The target, a maltose acetyltransferase domain-containing protein from Bacillales: MLTEKEKMLQGAMYNPSDVQLAHDRMISKLMTRRYNNLLEDEVNARCKLIKEIFGTTGEHIHVEANIRVDYGYNIHVGENFYSNHDLTILDGASVTIGDNWMIAPGVKIGNNVVIASGAVVTKDIPDNAVVAGIPATVIRQIK

The starting binder, a nanobody (VHH) of 113 residues: EVQLVESGGGVVQPGGSLRLSCVASRIDFSTLFIAWYRQTPGNQRDWLATIGPRGFEYYADSVKGRFTVSRDNAKNTVYLQMNSLRPEDTALYYCRDVKRGYWGQGTLVTVSS

Co-folded model of the target and the binder:
Amino acid sequence: MLTEKEKMLQGAMYNPSDVQLAHDRMISKLMTRRYNNLLEDEVNARCKLIKEIFGTTGEHIHVEANIRVDYGYNIHVGENFYSNHDLTILDGASVTIGDNWMIAPGVKIGNNVVIASGAVVTKDIPDNAVVAGIPATVIRQIK
Amino acid sequence: EVQLVESGGGVVQPGGSLRLSCVASRIDFSTLFIAWYRQTPGNQRDWLATIGPRGFEYYADSVKGRFTVSRDNAKNTVYLQMNSLRPEDTALYYCRDVKRGYWGQGTLVTVSS
């Protein structure tokens, strides 16, 4: 009935070894590889490509290289999203990030995460968490 | 309801060219990722190329330099330009809405003398 992708998009249990999901991750790696190899003065291309990589974004977004994601399209960020170097987002489930956000270098964000507007993330965020504040801390578990 | 319709397939001699079209309907084309695949009998569908909504292009090594994917937003259409065709390019060609996972019906390309 439901494909594994439909299960993933609906937040249900799914098989990540599904052939089509594996292909989606391969395409995402090609996109992020291109992003990570853009020259510093390729500002327009960088802006356009990050908006293709993430599922939804605001108008103003800045993400330093290198970025790693699983699918990309499960990542939903608000307006004025700024991230320092080496961001990792494991978006095997929805990742939602509010407006006016900043990420310290090397932060890894798990899946099924909500980051409140105005948060400053300085440490890794575990799966299934709502985080808020400056510095951001887990304020609630999801599920 | 999302619908993808491929066209432009046909018979061509080795070394020839064809342009395939994938017309999308009932979808916001501005968010559309389209991938092209091909399939021969008894085999899995092979990925060939992908184009994103902002025009970034990605290619399988097997077709780099011979195939070009492009989009025309005014016509809600993605194209696959296939040059220097070889007999092994004979296949059923599909476009796919990557984000939603839907497939077109396919268009047949036959490369033969």
């Amino acid at each position: 009935m439901l494909t594994e992708k439909e299960k993933m998009l609906q937040g249900a249990m799914y098989n990540p070894s599904d052939v089509q999901l594996a292909h989606d991750r391969m395409i995402s790696k090609l996109m992020t590889r291109r992003y990570n190899n853009l020259l510093e003065d390729e500002v327009n291309a960088r802006c356009k490509l990050i908006k293709e990589i993430f599922g939804t974004t605001g108008e103003h977004i800045h993400v330093e290289a290198n970025i790693r994601v699983d699918y990309g399209y499960n990542i939903h960020v608000g307006e004025n999203f700024y991230s320092n170097h080496d961001l990792t987002i494991l978006d095997g489930a929805s990742v939602t990030i509010g407006d006016n956000w900043m990420i310290a270098p090397g932060v890894k964000i798990g899946n099924n995460v909500v980051i409140a507007s105005g948060a400053v993330v300085t440490k890794d965020i575990p799966d299934n968490a709502v985080v808020a504040g400056i510095p951001a801390t887990v304020i609630r578990q999801i599920k | 309801e999302v619908q993808l319709v491929e066209s432009g397939g046909g018979v061509v001699q080795p070394g020839g060219s064809l342009r395939l079209s994938c017309v999308a309907s009932r979808i916001d084309f501005s968010t559309l990722f389209i991938a092209w695949y091909r399939q021969t009998p008894g085999n899995q569908r092979d990925w060939l190329a992908t184009i994103g909504p902002r025009g970034f292009e990605y290619y399988a090594d097997s077709v780099k330099g011979r195939f070009t994917v492009s989009r025309d937003n005014a016509k809600n259409t993605v194209y696959l330009q296939m040059n220097s065709l070889r007999p092994e390019d004979t296949a059923l060609y599909y476009c796919r809405d990557v984000k939603r996972g839907y497939w077109g019906q396919g268009t047949l390309v036959t490369v033969s003398s």

The site was mostly helical. The target's Ile27, Leu30 and Met31 formed a hydrophobic centre, flanked on one side by Arg34, Ala45, Lys48, Leu49 and Glu52 and on the other by Lys5, Gln20, Asp24 and Tyr73. The binder covered the centre with Phe33 of CDR1, Trp47 of the framework and Tyr58 of CDR2. Other CDR2 residues met the Glu52 flank, and CDR3 met the Lys5 flank.

Residues are numbered sequentially along each chain, not by an antibody scheme. All structures and binding outcomes here were computed, not measured.

## Variant 1: positions 56 and 58

Phe56→Thr + Tyr58→Arg was flagged in the prediction as probably far looser than the starting sequence, which remained the parent sequence, the best design so far and the base for new mutations. In CDR2, Phe56 had rested against the target's Arg34, Ala45, Lys48, Leu49 and Glu52, and Tyr58 against its Leu30, Met31 and Arg34. The variant could not be placed reliably on the target. Losing both rings while adding a positive charge near the target's Arg34 was a plausible cause.

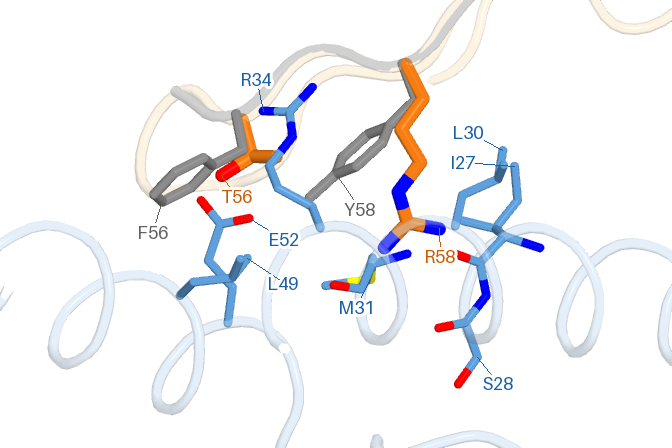
Phe56→Thr + Tyr58→Arg overlaid on the parent's pose, with old side chains gray, new ones orange and target residues, including Leu30, Met31, Arg34 and Leu49, blue. Throughout, dashed lines are the polar contacts of just the one model drawn; the discussion ignores those that don't recur across predictions.

## Variant 2: position 99

The Lys99→Ile variant's predicted affinity was much lower than that of the parent sequence. Lys99, in CDR3, had touched the target's Tyr73 and hydrogen-bonded through its backbone to the target's Lys5. No dependable model of the new complex emerged. Isoleucine is uncharged and branches next to the backbone, so this position may have needed a long, flexible, basic side chain.

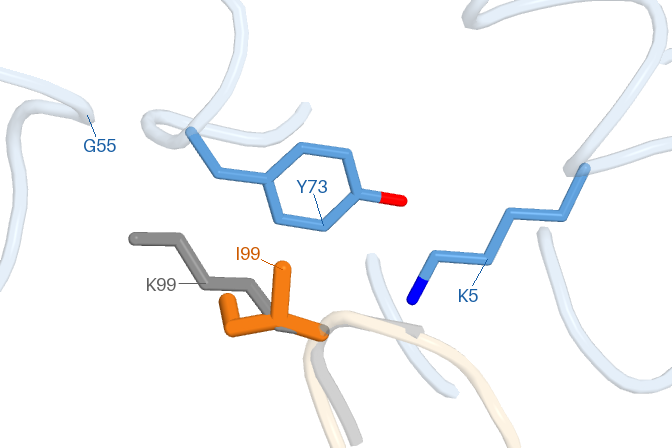
Lys99→Ile beside the target's Lys5, Gly55 and Tyr73.

## Variant 3: position 54

The predicted consequence of Arg54→Phe was strengthened binding, and this variant became the parent sequence. Arg54 in CDR2 had lain against the target's Lys48, Lys51 and Glu52. Phenylalanine kept the Lys48 and Glu52 contacts and the backbone hydrogen bond to Glu52, but no longer reached Lys51. The binder's Gly55 also lost its backbone bond to Glu52.

The contacts alone did not explain the gain. One reasonable inference is that removing a positive charge beside the target's lysines relieved repulsion.

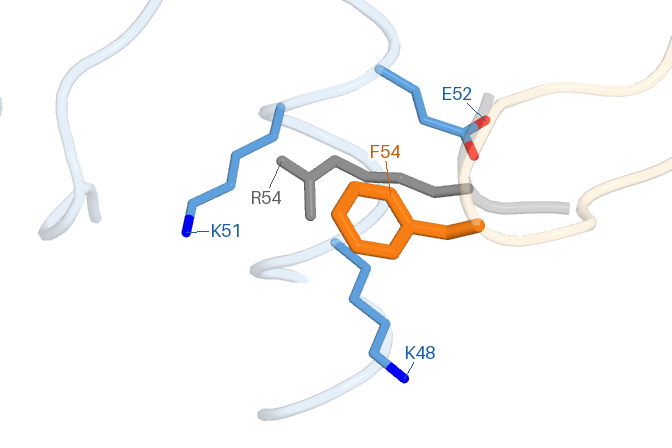
Arg54→Phe with the target's Lys48, Lys51 and Glu52.

## Variant 4: positions 53, 56, 96 and 101

Pro53→Ala + Phe56→Tyr + Arg96→Lys + Gly101→Tyr appeared to impair modelled binding severely and was not kept. In the parent's CDR2, Pro53 had touched the target's Glu52, and Phe56 had sat among its Arg34, Ala45 and Leu49. In CDR3, Arg96 had formed a salt bridge with the target's Asp24, while Gly101 only grazed its Lys5. The variant's position was uncertain, so crowding by the tyrosines could not be told apart from a weakened salt bridge or a floppier loop.

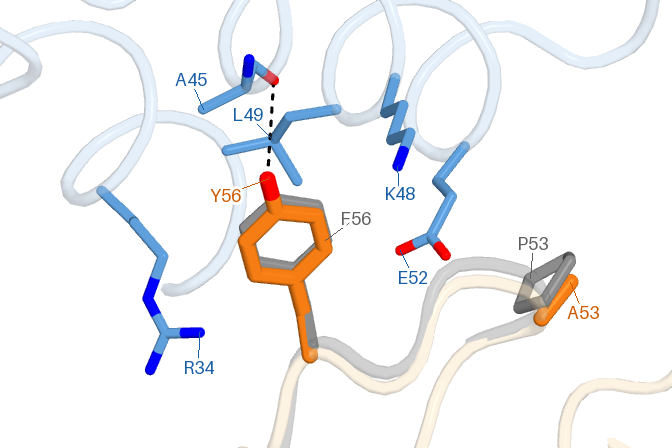
Pro53→Ala + Phe56→Tyr near the target's Arg34, Ala45, Lys48, Leu49 and Glu52.

## Variant 5: positions 53 and 57

The binder with Pro53→Asn + Glu57→Asp was expected to bind more avidly than the parent sequence, and both CDR2 mutations were carried forward. Where proline had simply leaned on the target's Glu52, Asn53 made a backbone hydrogen bond to it, and the binder's Gly55 regained its own. Asp57 kept the backbone bond to the target's Arg34 and added a salt bridge with it.

Proline has no backbone NH to donate, and the shorter aspartate may have positioned its charge better. Either mutation could have supplied the gain.

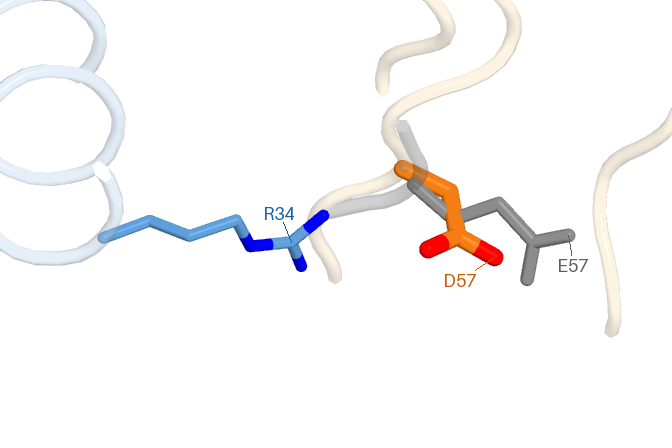
Glu57→Asp next to the target's Arg34.

## Variant 6: positions 54 and 57

Predicted engagement of the target by the Phe54→Pro + Asp57→Glu variant waned sharply, and the parent sequence stood. The binder's Phe54 had made a backbone hydrogen bond to the target's Glu52, and Asp57 had paired with the target's Arg34. No trustworthy pose was obtained, but proline would remove a backbone donor, and glutamate at 57 had earlier lacked the salt bridge.

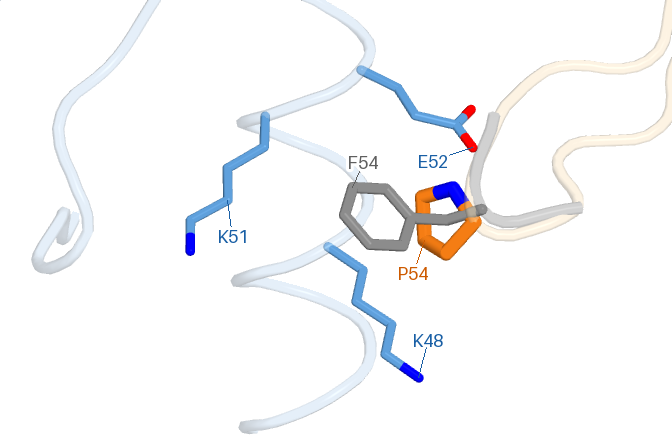
Phe54→Pro superimposed on the parent's pose, with the target's Lys48, Lys51 and Glu52.

## Variant 7: positions 55 and 101

Modelling marked Gly55→Asn + Gly101→Asp as probably much looser than the parent sequence. The backbone of the binder's Gly55 had bonded to the target's Glu52, whereas Gly101 had hardly reached the target's Lys5. The new contacts could not be determined. Glycine permits backbone angles that most residues resist, so either replacement might have distorted its loop.

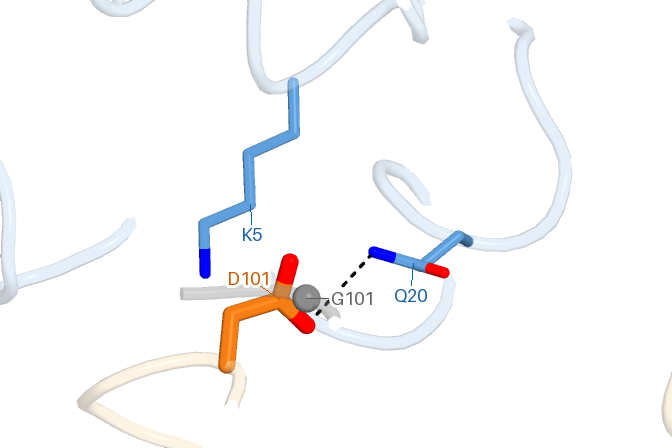
Gly101→Asp with the target's Lys5 and Gln20.

## Variant 8: positions 52 and 53

The computed affinity of the Gly52→Asp + Asn53→Tyr variant seemed far lower than that of the parent sequence. In CDR2, Gly52 had just brushed the target's Glu52, to which the backbone of Asn53 was hydrogen-bonded. The variant had no convincing placement. An aspartate close to that glutamate could have been repelled, and a bulky tyrosine could have crowded the loop.

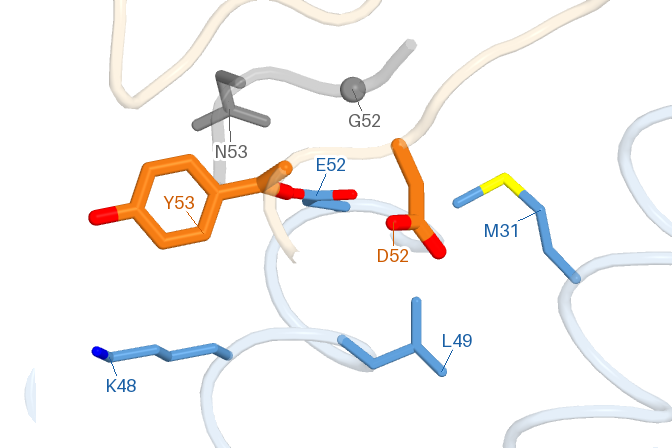
Gly52→Asp + Asn53→Tyr near the target's Met31, Lys48, Leu49 and Glu52.

## Variant 9: positions 33 and 101

The modelled consequence of Phe33→Met + Gly101→Met was roughly preserved binding, and the parent sequence was retained. Met33 in CDR1 touched the target's Met31 and Glu52, as the ring had. Met101 reached the target's Glu6 and Leu9, where glycine had only skimmed Lys5.

Elsewhere, the binder's Lys99 gained hydrogen bonds to the target backbone at Glu52 and Phe54 but lost its backbone bond to Lys5, and Arg96 lost its hydrogen bond to the target's Gln20. These gains and losses may have cancelled.

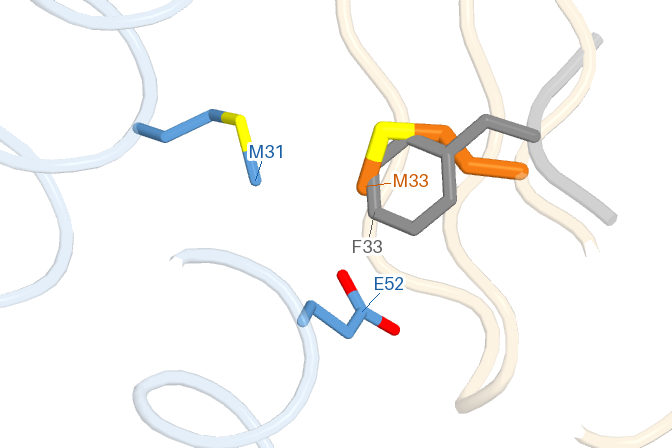
Phe33→Met beside the target's Met31 and Glu52.

## Variant 10: positions 54, 55, 56 and 96

Phe54→Pro + Gly55→Asp + Phe56→Tyr + Arg96→Gly appeared to impair predicted binding greatly and was dropped. In the parent, the backbones of Phe54 and Gly55 had bonded to the target's Glu52, with Phe56 packed alongside, and Arg96 had engaged the target's Gln20 and Asp24. The variant yielded no reliable complex. Both flanks were probably disturbed, since CDR2 lost a backbone donor and gained an acid, while position 96 lost its side chain.

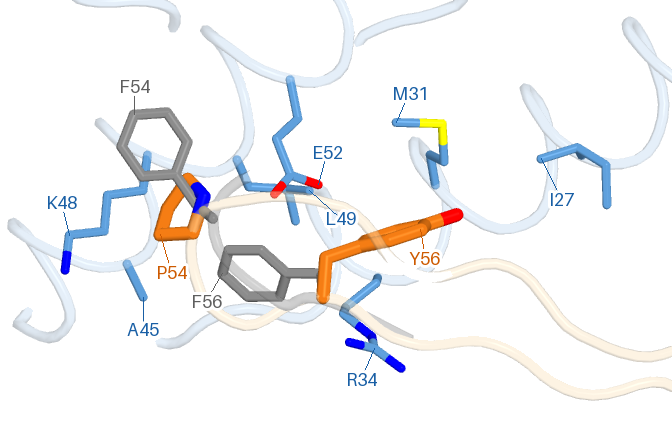
Phe54→Pro + Phe56→Tyr laid over the parent's pose, with target residues including Arg34, Lys48, Leu49 and Glu52.

## Variant 11: position 55

The binder with Gly55→Asn was expected to bind far less avidly than the parent sequence. This mutation was therefore enough to cause a large loss without Gly101→Asp, its partner in variant 7. Glycine had bonded through its backbone to the target's Glu52, and the asparagine variant could not be positioned with confidence. Variant 3 had improved despite losing that bond, so the likelier requirement was glycine's small size or backbone freedom.

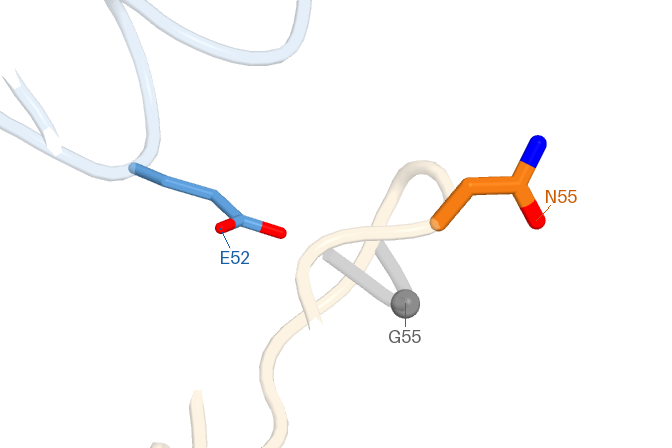
Gly55→Asn overlaid on the parent's pose beside the target's Glu52.

## Variant 12: positions 53, 54, 58 and 98

With Asn53→Ile + Phe54→Ile + Tyr58→Phe + Val98→Thr, computed engagement of the target fell steeply relative to the parent sequence. Binder residues 53 and 54 had made backbone bonds to the target's Glu52, and Val98 in CDR3 to its Lys5. Tyr58 had covered the target's Leu30, Met31 and Arg34. Adjacent β-branched isoleucines might have strained CDR2, but without a credible pose the cause remained open.

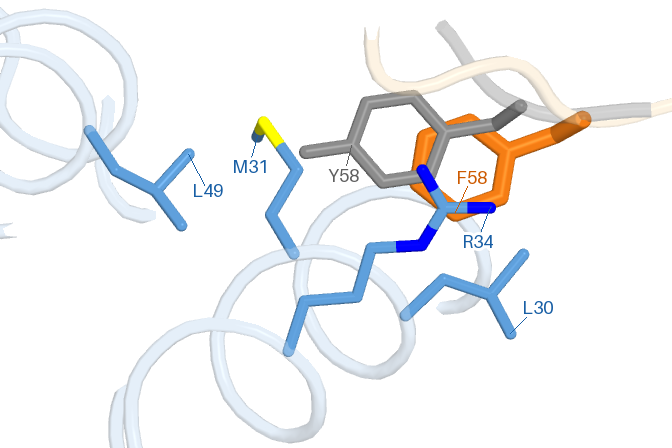
Tyr58→Phe with the target's Leu30, Met31, Arg34 and Leu49.

## Variant 13: position 58

Tyr58→Met was flagged by the prediction as probably much looser than the parent sequence. Methionine kept the target's Leu30 and picked up Ile27, but gave up tyrosine's contacts with Met31 and Arg34. The binder's Phe56 was also affected, gaining the target's Met31 while losing Ala45 and Lys48. This suggested that a broad ring at 58 both covered the helix and helped to seat its aromatic neighbour.

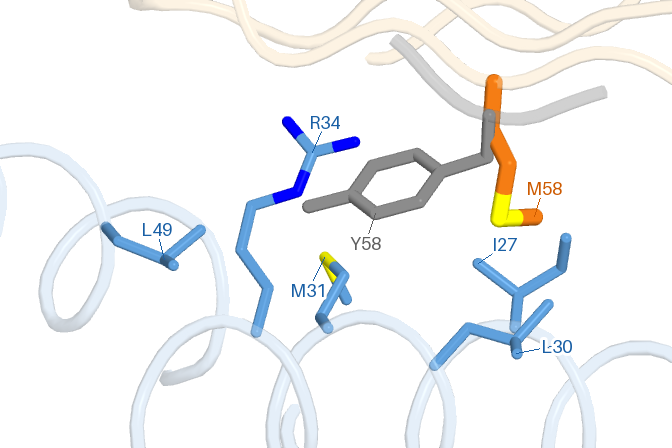
Tyr58→Met among the target's Ile27, Leu30, Met31, Arg34 and Leu49.

## Variant 14: position 56

The Phe56→Ile variant's modelled affinity seemed far below that of the parent sequence. Isoleucine still touched the target's Arg34, Leu49 and Glu52, but fell short of Ala45 and Lys48, which the ring had reached. Since both side chains are hydrophobic, size and shape were probably what mattered.

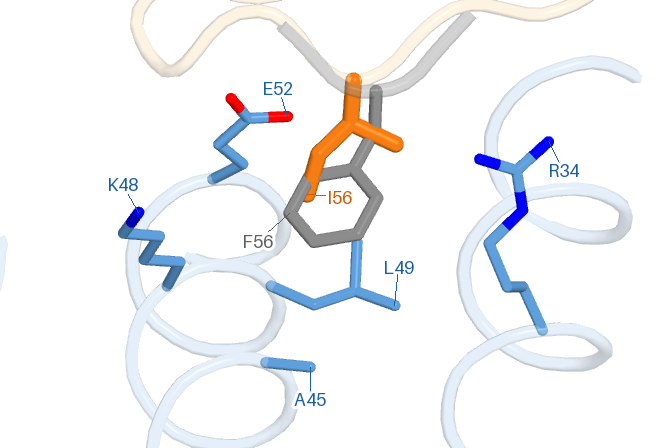
Phe56→Ile with the target's Arg34, Ala45, Lys48, Leu49 and Glu52.

## Variant 15: positions 33, 54, 96 and 99

The computed consequence of Phe33→Leu + Phe54→Ser + Arg96→Tyr + Lys99→Arg was stronger binding, and this variant became the parent sequence. Leu33 preserved the packing against the target's Met31 and Glu52. Ser54 kept phenylalanine's contacts with the target's Lys48 and Glu52, touched Leu49, and added a side-chain hydrogen bond to Glu52.

In CDR3, Arg96 had bonded to the target's Gln20 and Asp24 at the price of sitting near its positively charged Lys5. Neutral Tyr96 gave up the salt bridge but hydrogen-bonded to Lys5, Gln20 and Asp24. Arg99 exchanged lysine's backbone bond to the target's Lys5 for hydrogen bonds to the target backbone at Lys51, Glu52 and Phe54, and lay against Tyr73. Arginine's guanidinium group is well suited to the exposed carbonyls at the end of a helix.

The binder's Phe56, Val98 and Trp103 gained contacts with the target's Leu38, Tyr73 and Gln20, respectively. Its Trp47 and Phe56 lost the target's His23 and Lys48, respectively, and its Gly55 lost the bond to Glu52. Better polar pairing plausibly helped, but no single mutation could be credited.

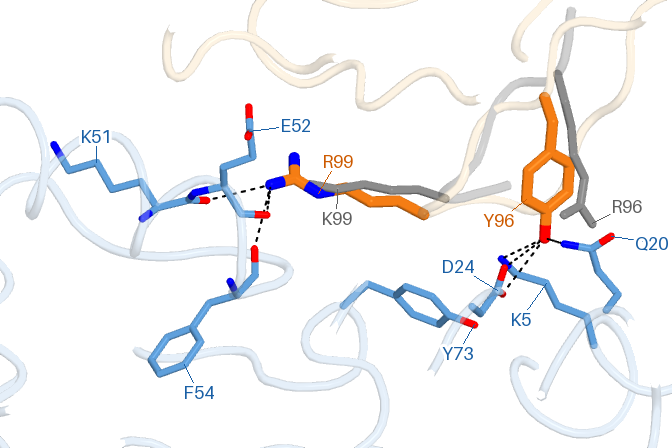
Arg96→Tyr + Lys99→Arg with the target's Lys5, Gln20, Asp24, Lys51, Glu52, Phe54 and Tyr73.

## Variant 16: positions 56, 57, 58 and 98

Phe56→Lys + Asp57→Glu + Tyr58→Phe + Val98→Phe appeared to impair predicted binding and was not adopted. Where Phe56 had packed against the target's Arg34, Leu38, Ala45 and Leu49, lysine retained only Leu49 and brought a like charge near Arg34. Glu57 and Phe58 kept their predecessors' contacts, and Phe98 added packing against the target's Asp24 and Ile27. Lys56 was thus the likeliest cause, although it was not tested alone.

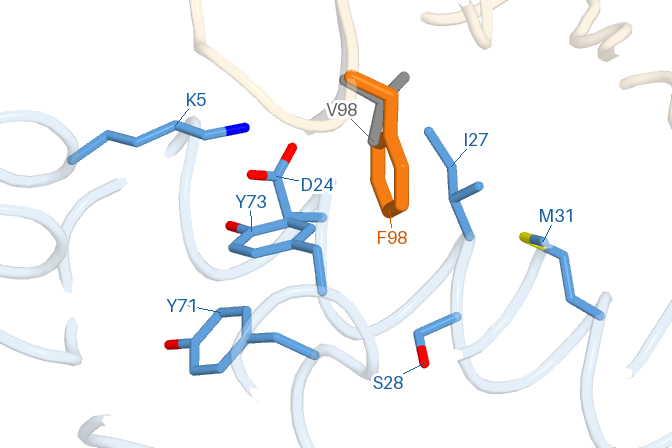
Val98→Phe with target residues including Lys5, Asp24, Ile27 and Tyr73.

## The resulting design

Variant 15 was the best overall and was predicted to bind far better than the starting nanobody. It carried Phe33→Leu + Pro53→Asn + Arg54→Ser + Glu57→Asp + Arg96→Tyr + Lys99→Arg, and its interface was modelled with confidence.

Its sequence: EVQLVESGGGVVQPGGSLRLSCVASRIDFSTLLIAWYRQTPGNQRDWLATIGNSGFDYYADSVKGRFTVSRDNAKNTVYLQMNSLRPEDTALYYCYDVRRGYWGQGTLVTVSS

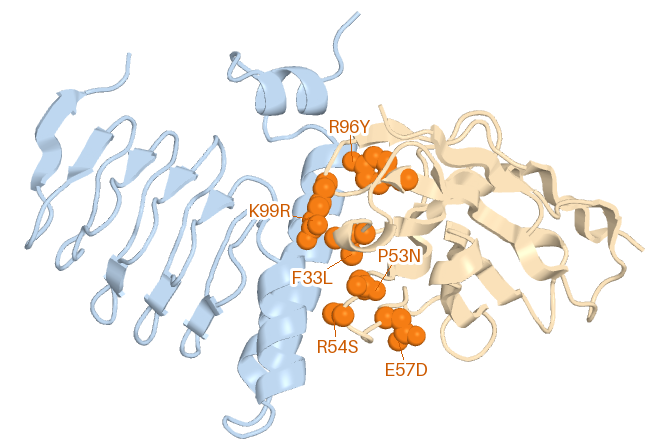
The whole final complex, with the target pale blue, the binder pale orange and the side chains that differ from the start as orange spheres.

## What the target wanted from a binder

The predictions favored an aromatic core in the binder: Phe56 against the target's Arg34, Leu38, Ala45 and Leu49, and Tyr58 across its Leu30, Met31 and Arg34. Framework Trp47 extended this packing but was never varied. Position 33 was more permissive, making the same contacts with phenylalanine, methionine or leucine.

Around the target's Glu52, they favored a CDR2 with backbone NH groups available at 53 and 54, an uncharged side chain at 54 and glycine at 55. Aspartate at 57 accompanied a gain, although its salt bridge was absent from the final model. In CDR3, they favored a neutral hydrogen-bonding tyrosine at 96, between the target's oppositely charged Lys5 and Asp24, and a long basic residue at 99. Support for Asn53, Ser54, Asp57, Tyr96 and Arg99 came only from combined mutations.

The clearest changes to avoid, each predicted to be very costly alone, were Phe56→Ile, Tyr58→Met, Gly55→Asn and Lys99→Ile. With less certainty, the predictions also argued against proline at 54, acids at binder positions 52 and 55, and positive charges facing the target's Arg34.